Q: What surface of the target does this binder cover?

A: A stretch of neighbouring helices on kinesin light chain from Didymellaceae, where hydrophobic patches lie among polar and charged side chains. The minibinder has 81 residues and three helices. Every structure and outcome here is computed, and none is measured.

Q: The target sequence is: MVMGSKHVDTLTSMSNLALALQHQGKYKRAERLSQQSLDGFRETLGKQHPSTLTSMYNLAVVLQCQGRYEKSEELYRQSLRGKAEEIGWNHPSTLMGIDGLASVLQCQGKRAESEQLYRQFEK

The starting binder is: SSEAREALRELARAGLELIDEIDELLASRPPNPALERARKRFKTRIADFFREELRRDRPSIDVGQAFLAAENFLRNVQRSA

Modelled complex:
Amino acid sequence: MVMGSKHVDTLTSMSNLALALQHQGKYKRAERLSQQSLDGFRETLGKQHPSTLTSMYNLAVVLQCQGRYEKSEELYRQSLRGKAEEIGWNHPSTLMGIDGLASVLQCQGKRAESEQLYRQFEK
Amino acid sequence: SSEAREALRELARAGLELIDEIDELLASRPPNPALERARKRFKTRIADFFREELRRDRPSIDVGQAFLAAENFLRNVQRSA
């Protein structure tokens, strides 16, 4: 399969720039860039590709920092489900998704659910 | 793009510095055995991920995910302080 490696590098750089914008408090711009990166990965690599799911996780973090917890949670769950299906529950990237979901649940005051999530995947 | 790859390596190194900060905060907290074991195990896996990515010729987009995960983890530990 011929993948546009320069395009993937560009999409990865967009994700890194979005992180920098997030640190500067430029949340709306970080969101736009994160969404553009997600859309690009989806078109280039497909909806279920691990990199596409990673970019979805990154967008969820940006939304969480904006206080948009319900949409953030939705994206964390989609990313986590996809990662578990594609690369398994024990892969480091999937486990990072568990942390992300647990984090946004705590922001919503759902501490018991957050703690249960960690315990569920201790095994 | 060697510049993009080196930027990801610098991000991974910054991630490990963030892990050191997390270690200090966890060491100063009262023990909650089950939750603290889970938090410590998760932190160790993120740190191991950064170290492995620094050995790779082509670090991946997952370095960014790991950095965000470390930041979120730190914020959650600080918020529960």

Each candidate changes the incumbent, the best binder so far. Its loop residue Ala34 has no steady target contact. Is A34R tolerated without loss of affinity?

A: No, predicted affinity falls, and the starting design stays. The candidate has no reliable pose, so contacts cannot explain why.

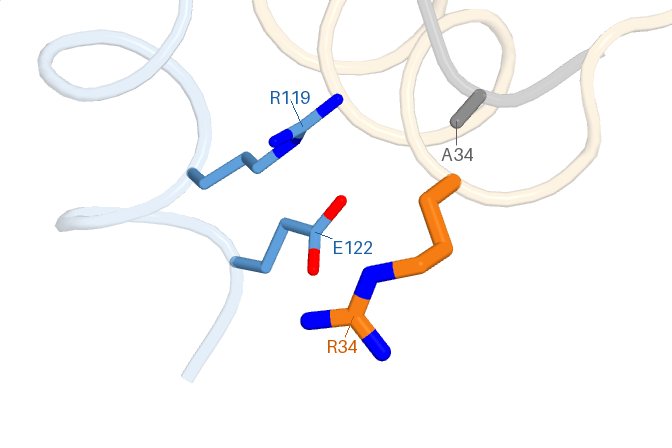
A34R near target Arg119 and Glu122, with the old side chain gray, the new one orange and target residues blue. Dashes in these pictures mark polar contacts in a single prediction; the text counts only contacts that most of the models share.

Q: Ala4, in binder helix 1, only grazes target Ser13. Is A4L favourable or unfavourable for binding?

A: Strongly favourable in the prediction, making this the incumbent. Leu4 rests against target Asp9, Thr12 and Ser13, probably filling space that alanine leaves empty.

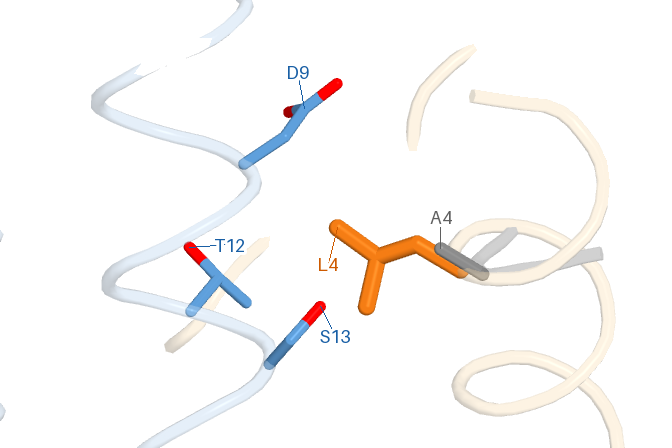
A4L beside target Asp9, Thr12 and Ser13.

Q: Gln65, in binder helix 3, lies against target Thr54, Tyr57 and Met96 and hydrogen-bonds to Lys83 and Ser93. Is Q65E a gain, loss or wash?

A: A large predicted loss, with no dependable pose. Glutamate keeps the shape but cannot donate hydrogen bonds, and its charge is probably costly to bury.

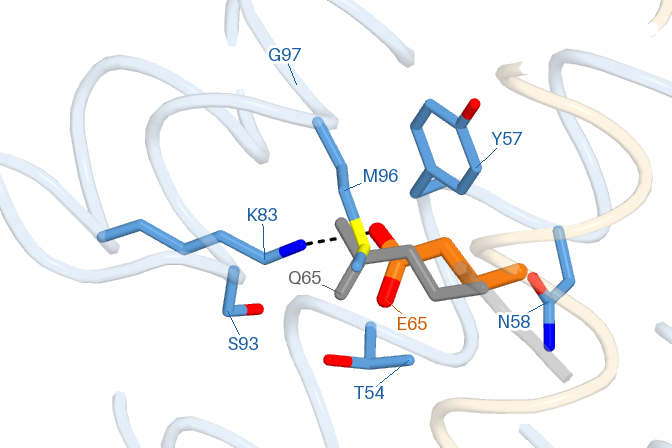
Q65E among target Thr54, Tyr57, Lys83 and Ser93.

Q: Glu71, in binder helix 3, leans on target His23 and hydrogen-bonds to it. Does E71Q weaken or strengthen the grip?

A: It weakens the modelled grip. Gln71 only brushes the histidine, suggesting that a carboxylate is a better partner than a neutral amide.

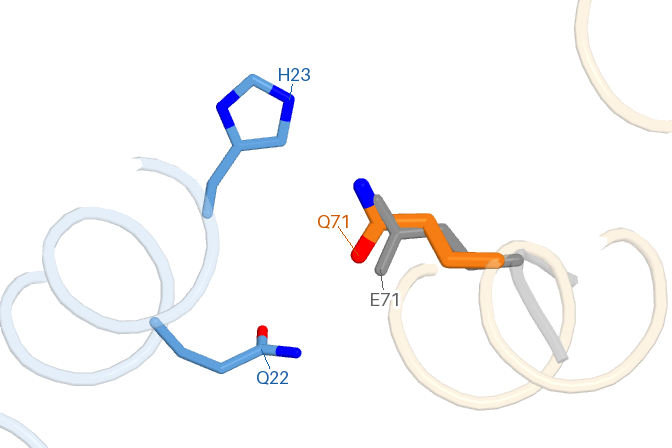
E71Q beside target Gln22 and His23.

Q: Q65R+R79T replaces the glutamine bonded to target Lys83 and Ser93, plus a helix 3 arginine without steady contact. What would you anticipate?

A: A steep decline in predicted binding, with no settled pose. Arginine may be too long for the glutamine's site, though the two effects cannot be separated.

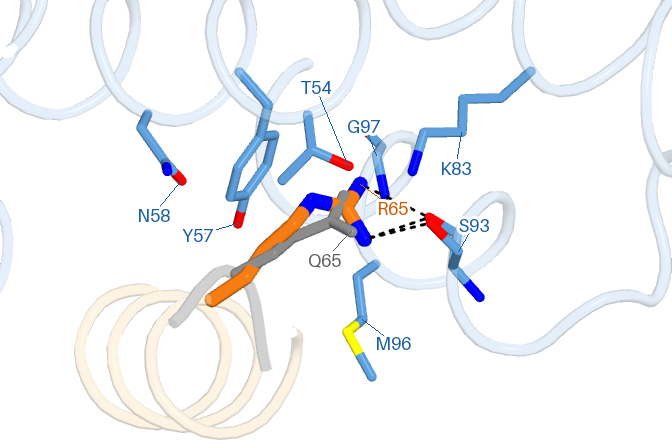
Q65R among target Thr54, Tyr57, Lys83 and Ser93.

Q: Binder Arg45, in helix 2, hydrogen-bonds to the backbone of target Asn90, and binder Asp62, in helix 3, to target Thr54. Is R45L+D62R tolerated?

A: No, computed affinity drops sharply and the pose is uncertain. Losing a hydrogen-bond donor or reversing the aspartate's charge could each contribute.

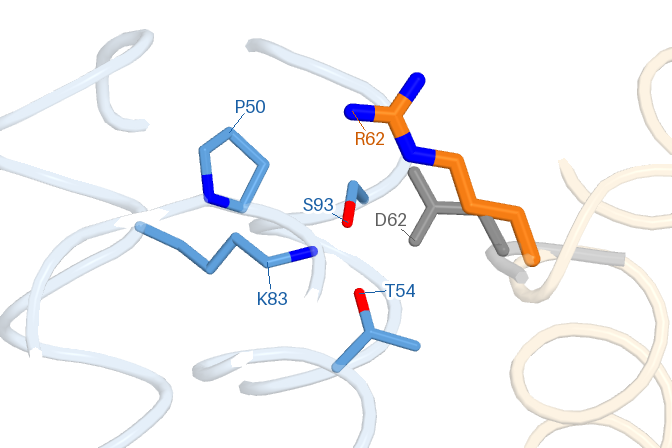
D62R near target Thr54, Lys83 and Ser93.

Q: E71D shortens the binder glutamate that bonds to target His23. Favourable or unfavourable?

A: Very unfavourable in the prediction, with no trustworthy pose. Aspartate keeps the charge, so reach appears to matter too.

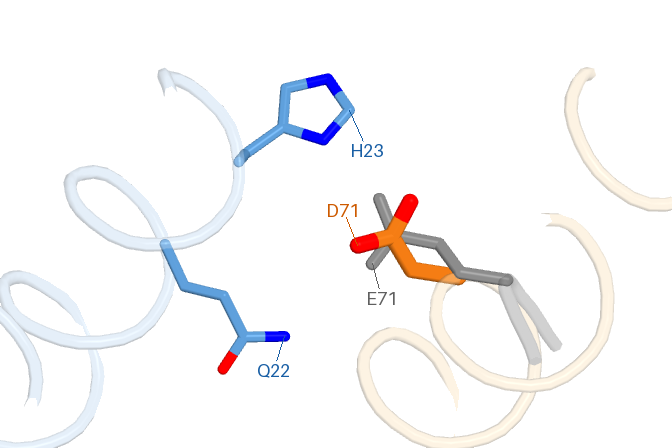
E71D beside target Gln22 and His23.

Q: Q65K puts lysine where the binder's glutamine meets target Lys83 and Ser93. Gain, loss or wash?

A: A heavy computed loss, without a clear pose. Like glutamate and arginine, lysine probably cannot replace a neutral amide that both donates and accepts hydrogen bonds.

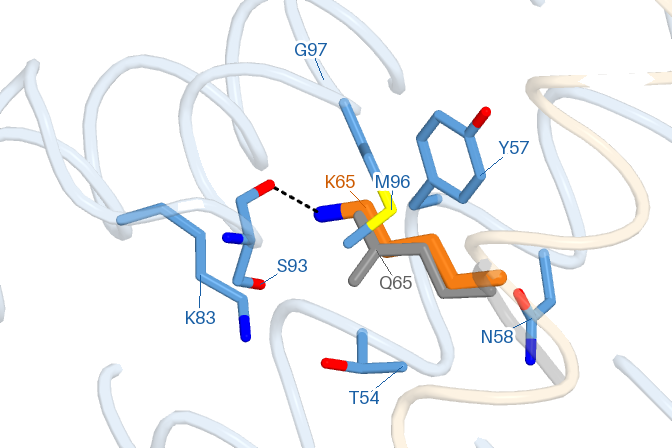
Q65K among target Tyr57, Lys83, Ser93 and Met96.

Q: Asn72, in binder helix 3, hydrogen-bonds to target Ser103. Does N72P loosen or tighten the hold?

A: It greatly loosens the predicted hold, leaving the pose unresolved. Proline cannot make that bond and probably distorts the helix.

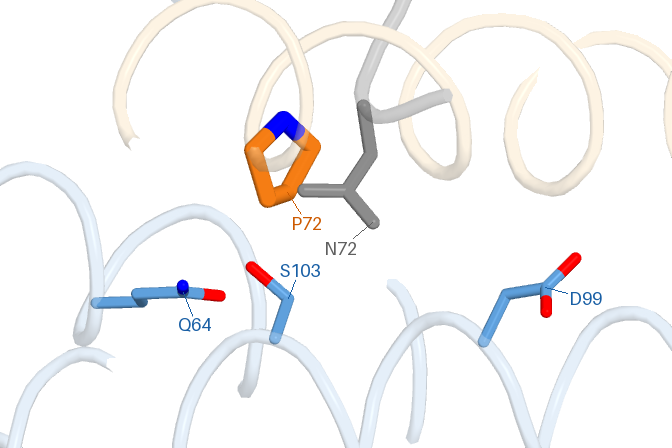
N72P near target Gln64, Asp99 and Ser103.

Q: Leu68, in binder helix 3, nestles against target Leu19, Asn58 and Val61. What do you expect from L68M?

A: A marked decline in modelled binding, with no reliable placement. Methionine is also hydrophobic, so leucine's branched shape may be what fits.

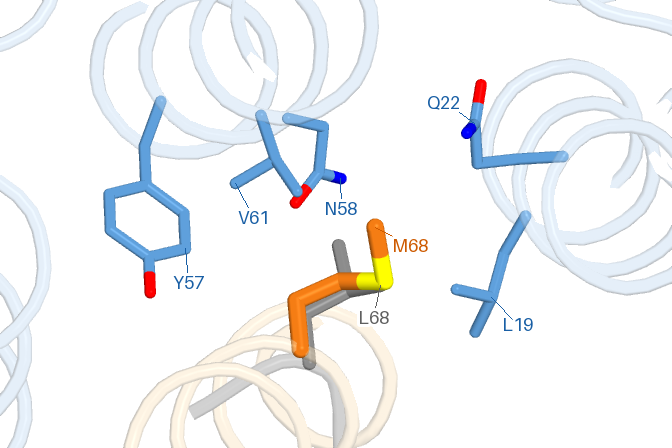
L68M among target Leu19, Asn58 and Val61.

Q: R45F replaces the binder arginine bonded to target Asn90. Is it tolerated?

A: No, predicted affinity is much lower, and no convincing pose emerges. A rigid aromatic ring may be a poor substitute for a flexible chain with a polar tip.

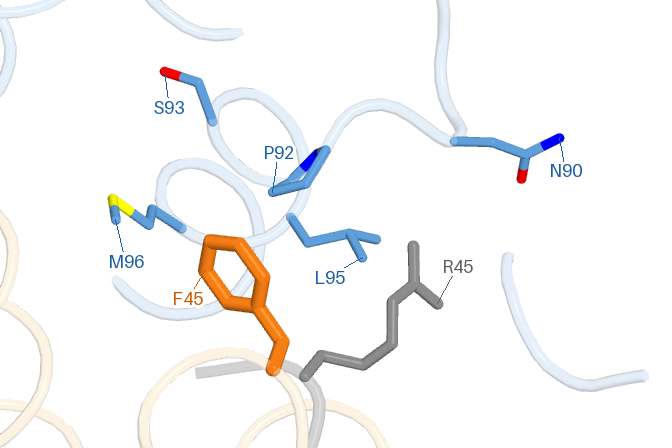
R45F near target Asn90, Pro92 and Leu95.

Q: Ala38, in binder helix 2, has no steady target contact in the incumbent. How does A38E rate, favourable or unfavourable?

A: Highly unfavourable, as computed. The pose is uncertain, so repulsion from nearby target Glu122 is only a possibility.

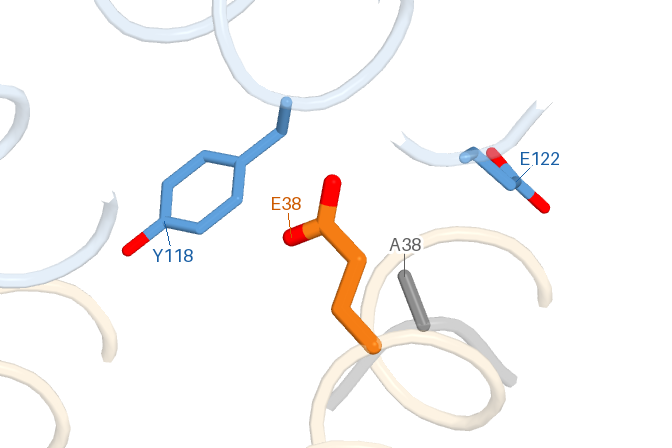
A38E near target Tyr118 and Glu122.

Q: Ala66, in binder helix 3, sits against target Met96. Gain, loss or wash for A66F?

A: A large predicted loss, with no dependable pose. The helix probably lies too close to the target to admit a ring.

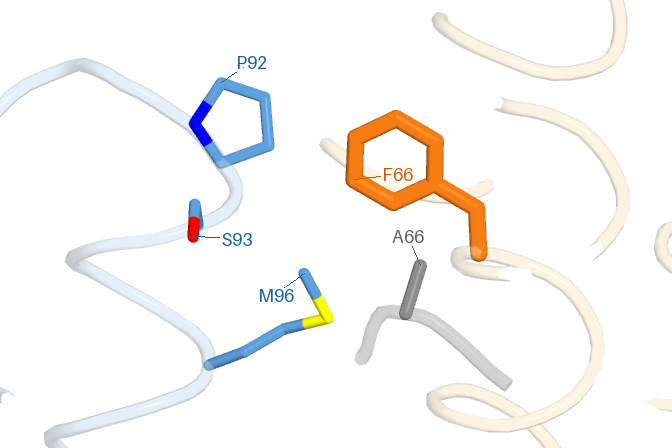
A66F near target Pro92, Ser93 and Met96.

Q: L68Y replaces the binder leucine touching target Leu19, Asn58 and Val61. Is the grip weaker or stronger?

A: Far weaker in the model. Tyr68 keeps only target Val61. Binder Ala69 gains target Asp99, but binder Leu4 loses target Asp9 and Thr12, and binder Leu11 loses target Leu19. The bulky ring seems to lever helix 1 away.

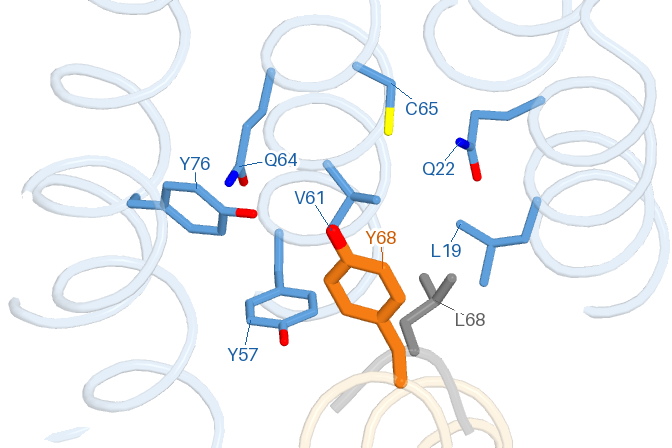
L68Y among target Leu19, Tyr57, Val61 and Gln64.

Q: A66V+N72K alters the binder's contacts with target Met96 and Ser103, respectively. What outcome would you anticipate?

A: A severe decline in predicted binding, with the pose unsettled. Valine may crowd the methionine, or lysine may forfeit the serine bond; neither is isolated here.

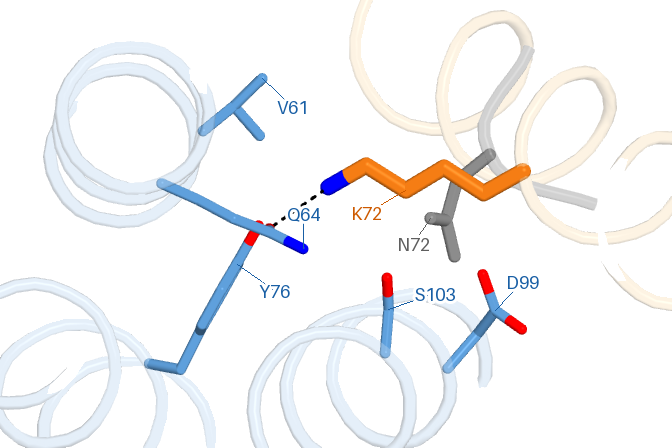
N72K near target Gln64, Asp99 and Ser103.

Q: L68A trims the binder leucine facing target Leu19, Asn58 and Val61. Is affinity preserved?

A: No, predicted affinity falls, though less than with methionine or tyrosine. Ala68 still reaches target Leu19 and Val61, and binder Leu8 gains target Asn16. However, binder Leu11 and Phe67 lose target Leu19, and binder Arg45 loses its bond to target Asn90. Alanine probably underfills a site shaped for leucine.

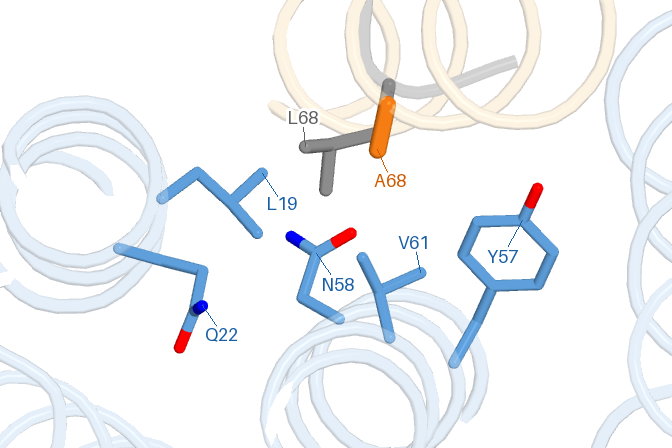
L68A among target Leu19, Asn58 and Val61.

Q: In the incumbent carrying A4L, loop residue Ala34 just brushes target Glu122. Is A34R favourable or unfavourable here?

A: Favourable in the prediction, so A4L+A34R becomes the incumbent. Arg34 lightly touches target Glu115 and Glu122, while binder Leu11 loses target Leu19 and binder Arg45 its bond to target Asn90. These contacts hardly explain the gain. Attraction to the glutamates may help only once Leu4 steadies the binder, since the same change hurts the starting design.

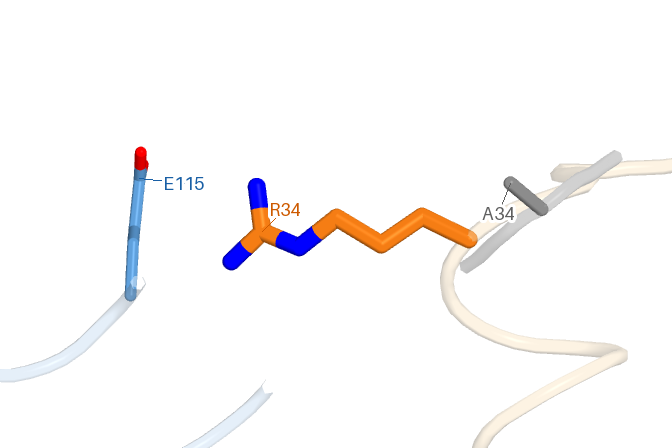
A34R near target Glu115, with the old binder laid onto the new pose.

Q: Binder Ala38 now grazes target Glu122. Is A38R a gain, loss or wash?

A: A large computed loss, although Arg38 forms a salt bridge with target Asp99 and both touches and hydrogen-bonds to target Tyr118. Those contacts do not explain the result. As with glutamate, burying a charge here may cost more than it returns.

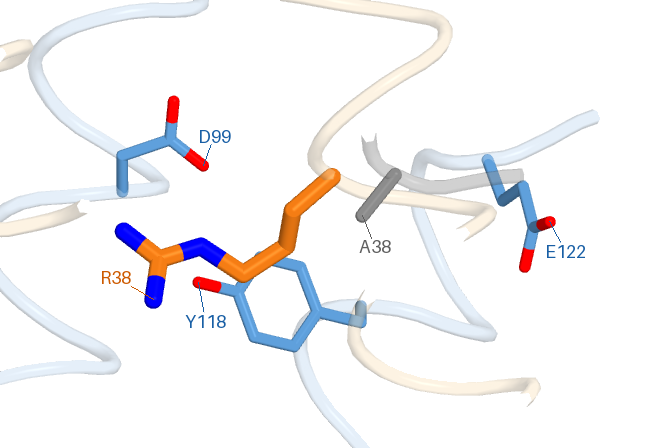
A38R among target Asp99, Tyr118 and Glu122.

Q: A38F+N76R replaces that same alanine and binder Asn76, in helix 3, which skims target Gln106. Does it weaken or strengthen the grip?

A: It strengthens the predicted grip, and both changes are kept. Phe38 lies against target Ile98, Asp99 and Tyr118, while Arg76 forms a salt bridge with target Asp99 and touches Ser103. Binder Leu35 also meets target Tyr118, and binder Arg41 and Arg45 hydrogen-bond to target Asn90. An uncharged ring may suit this partly hydrophobic patch, with arginine pairing the nearby acid, but neither change can be credited alone.

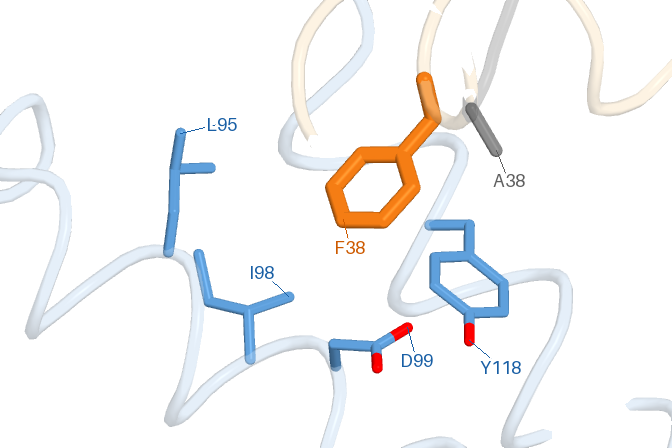
A38F among target Leu95, Ile98, Asp99 and Tyr118, with the old binder laid onto the new pose.

Q: Which design is best overall?

A: The one carrying A4L+A34R+A38F+N76R, which has a confidently modelled interface and is predicted to bind far better than the start.

Its sequence is: SSELREALRELARAGLELIDEIDELLASRPPNPRLERFRKRFKTRIADFFREELRRDRPSIDVGQAFLAAENFLRRVQRSA

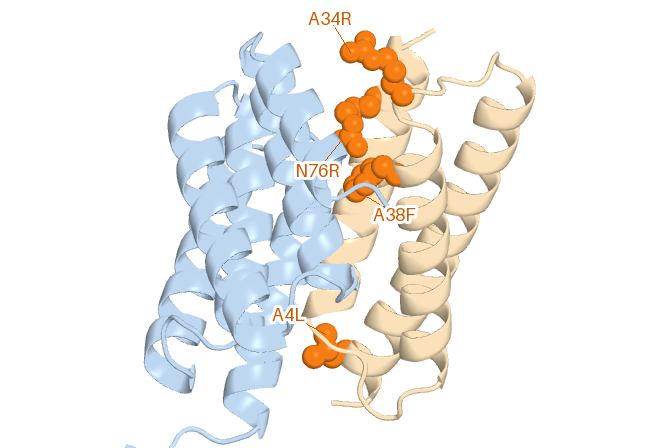
The final complex, with the target pale blue, the binder pale orange and side chains that differ from the start as orange spheres.

Q: What does this target want from a binder?

A: The predictions favour a closely fitted helix 3. That means a neutral amide at binder position 65 for target Ser93, a small residue at 66 against target Met96, and leucine at 68 against target Leu19 and Val61. Binder Glu71 appears to need both charge and length for target His23, and binder Asn72 is best kept for target Ser103.

Around that core, they favour binder Leu4 against target Thr12 and its neighbours and, with that in place, binder Arg34 near target Glu115. Binder Phe38 and Arg76 are favoured as a pair around target Asp99.

They disfavour charge at binder positions 38 and 65, bulk at 66, reshaping Leu68, proline at 72 and hydrophobic replacements for Arg45. Even conservative swaps can lower predicted affinity, and a new salt bridge does not guarantee a gain.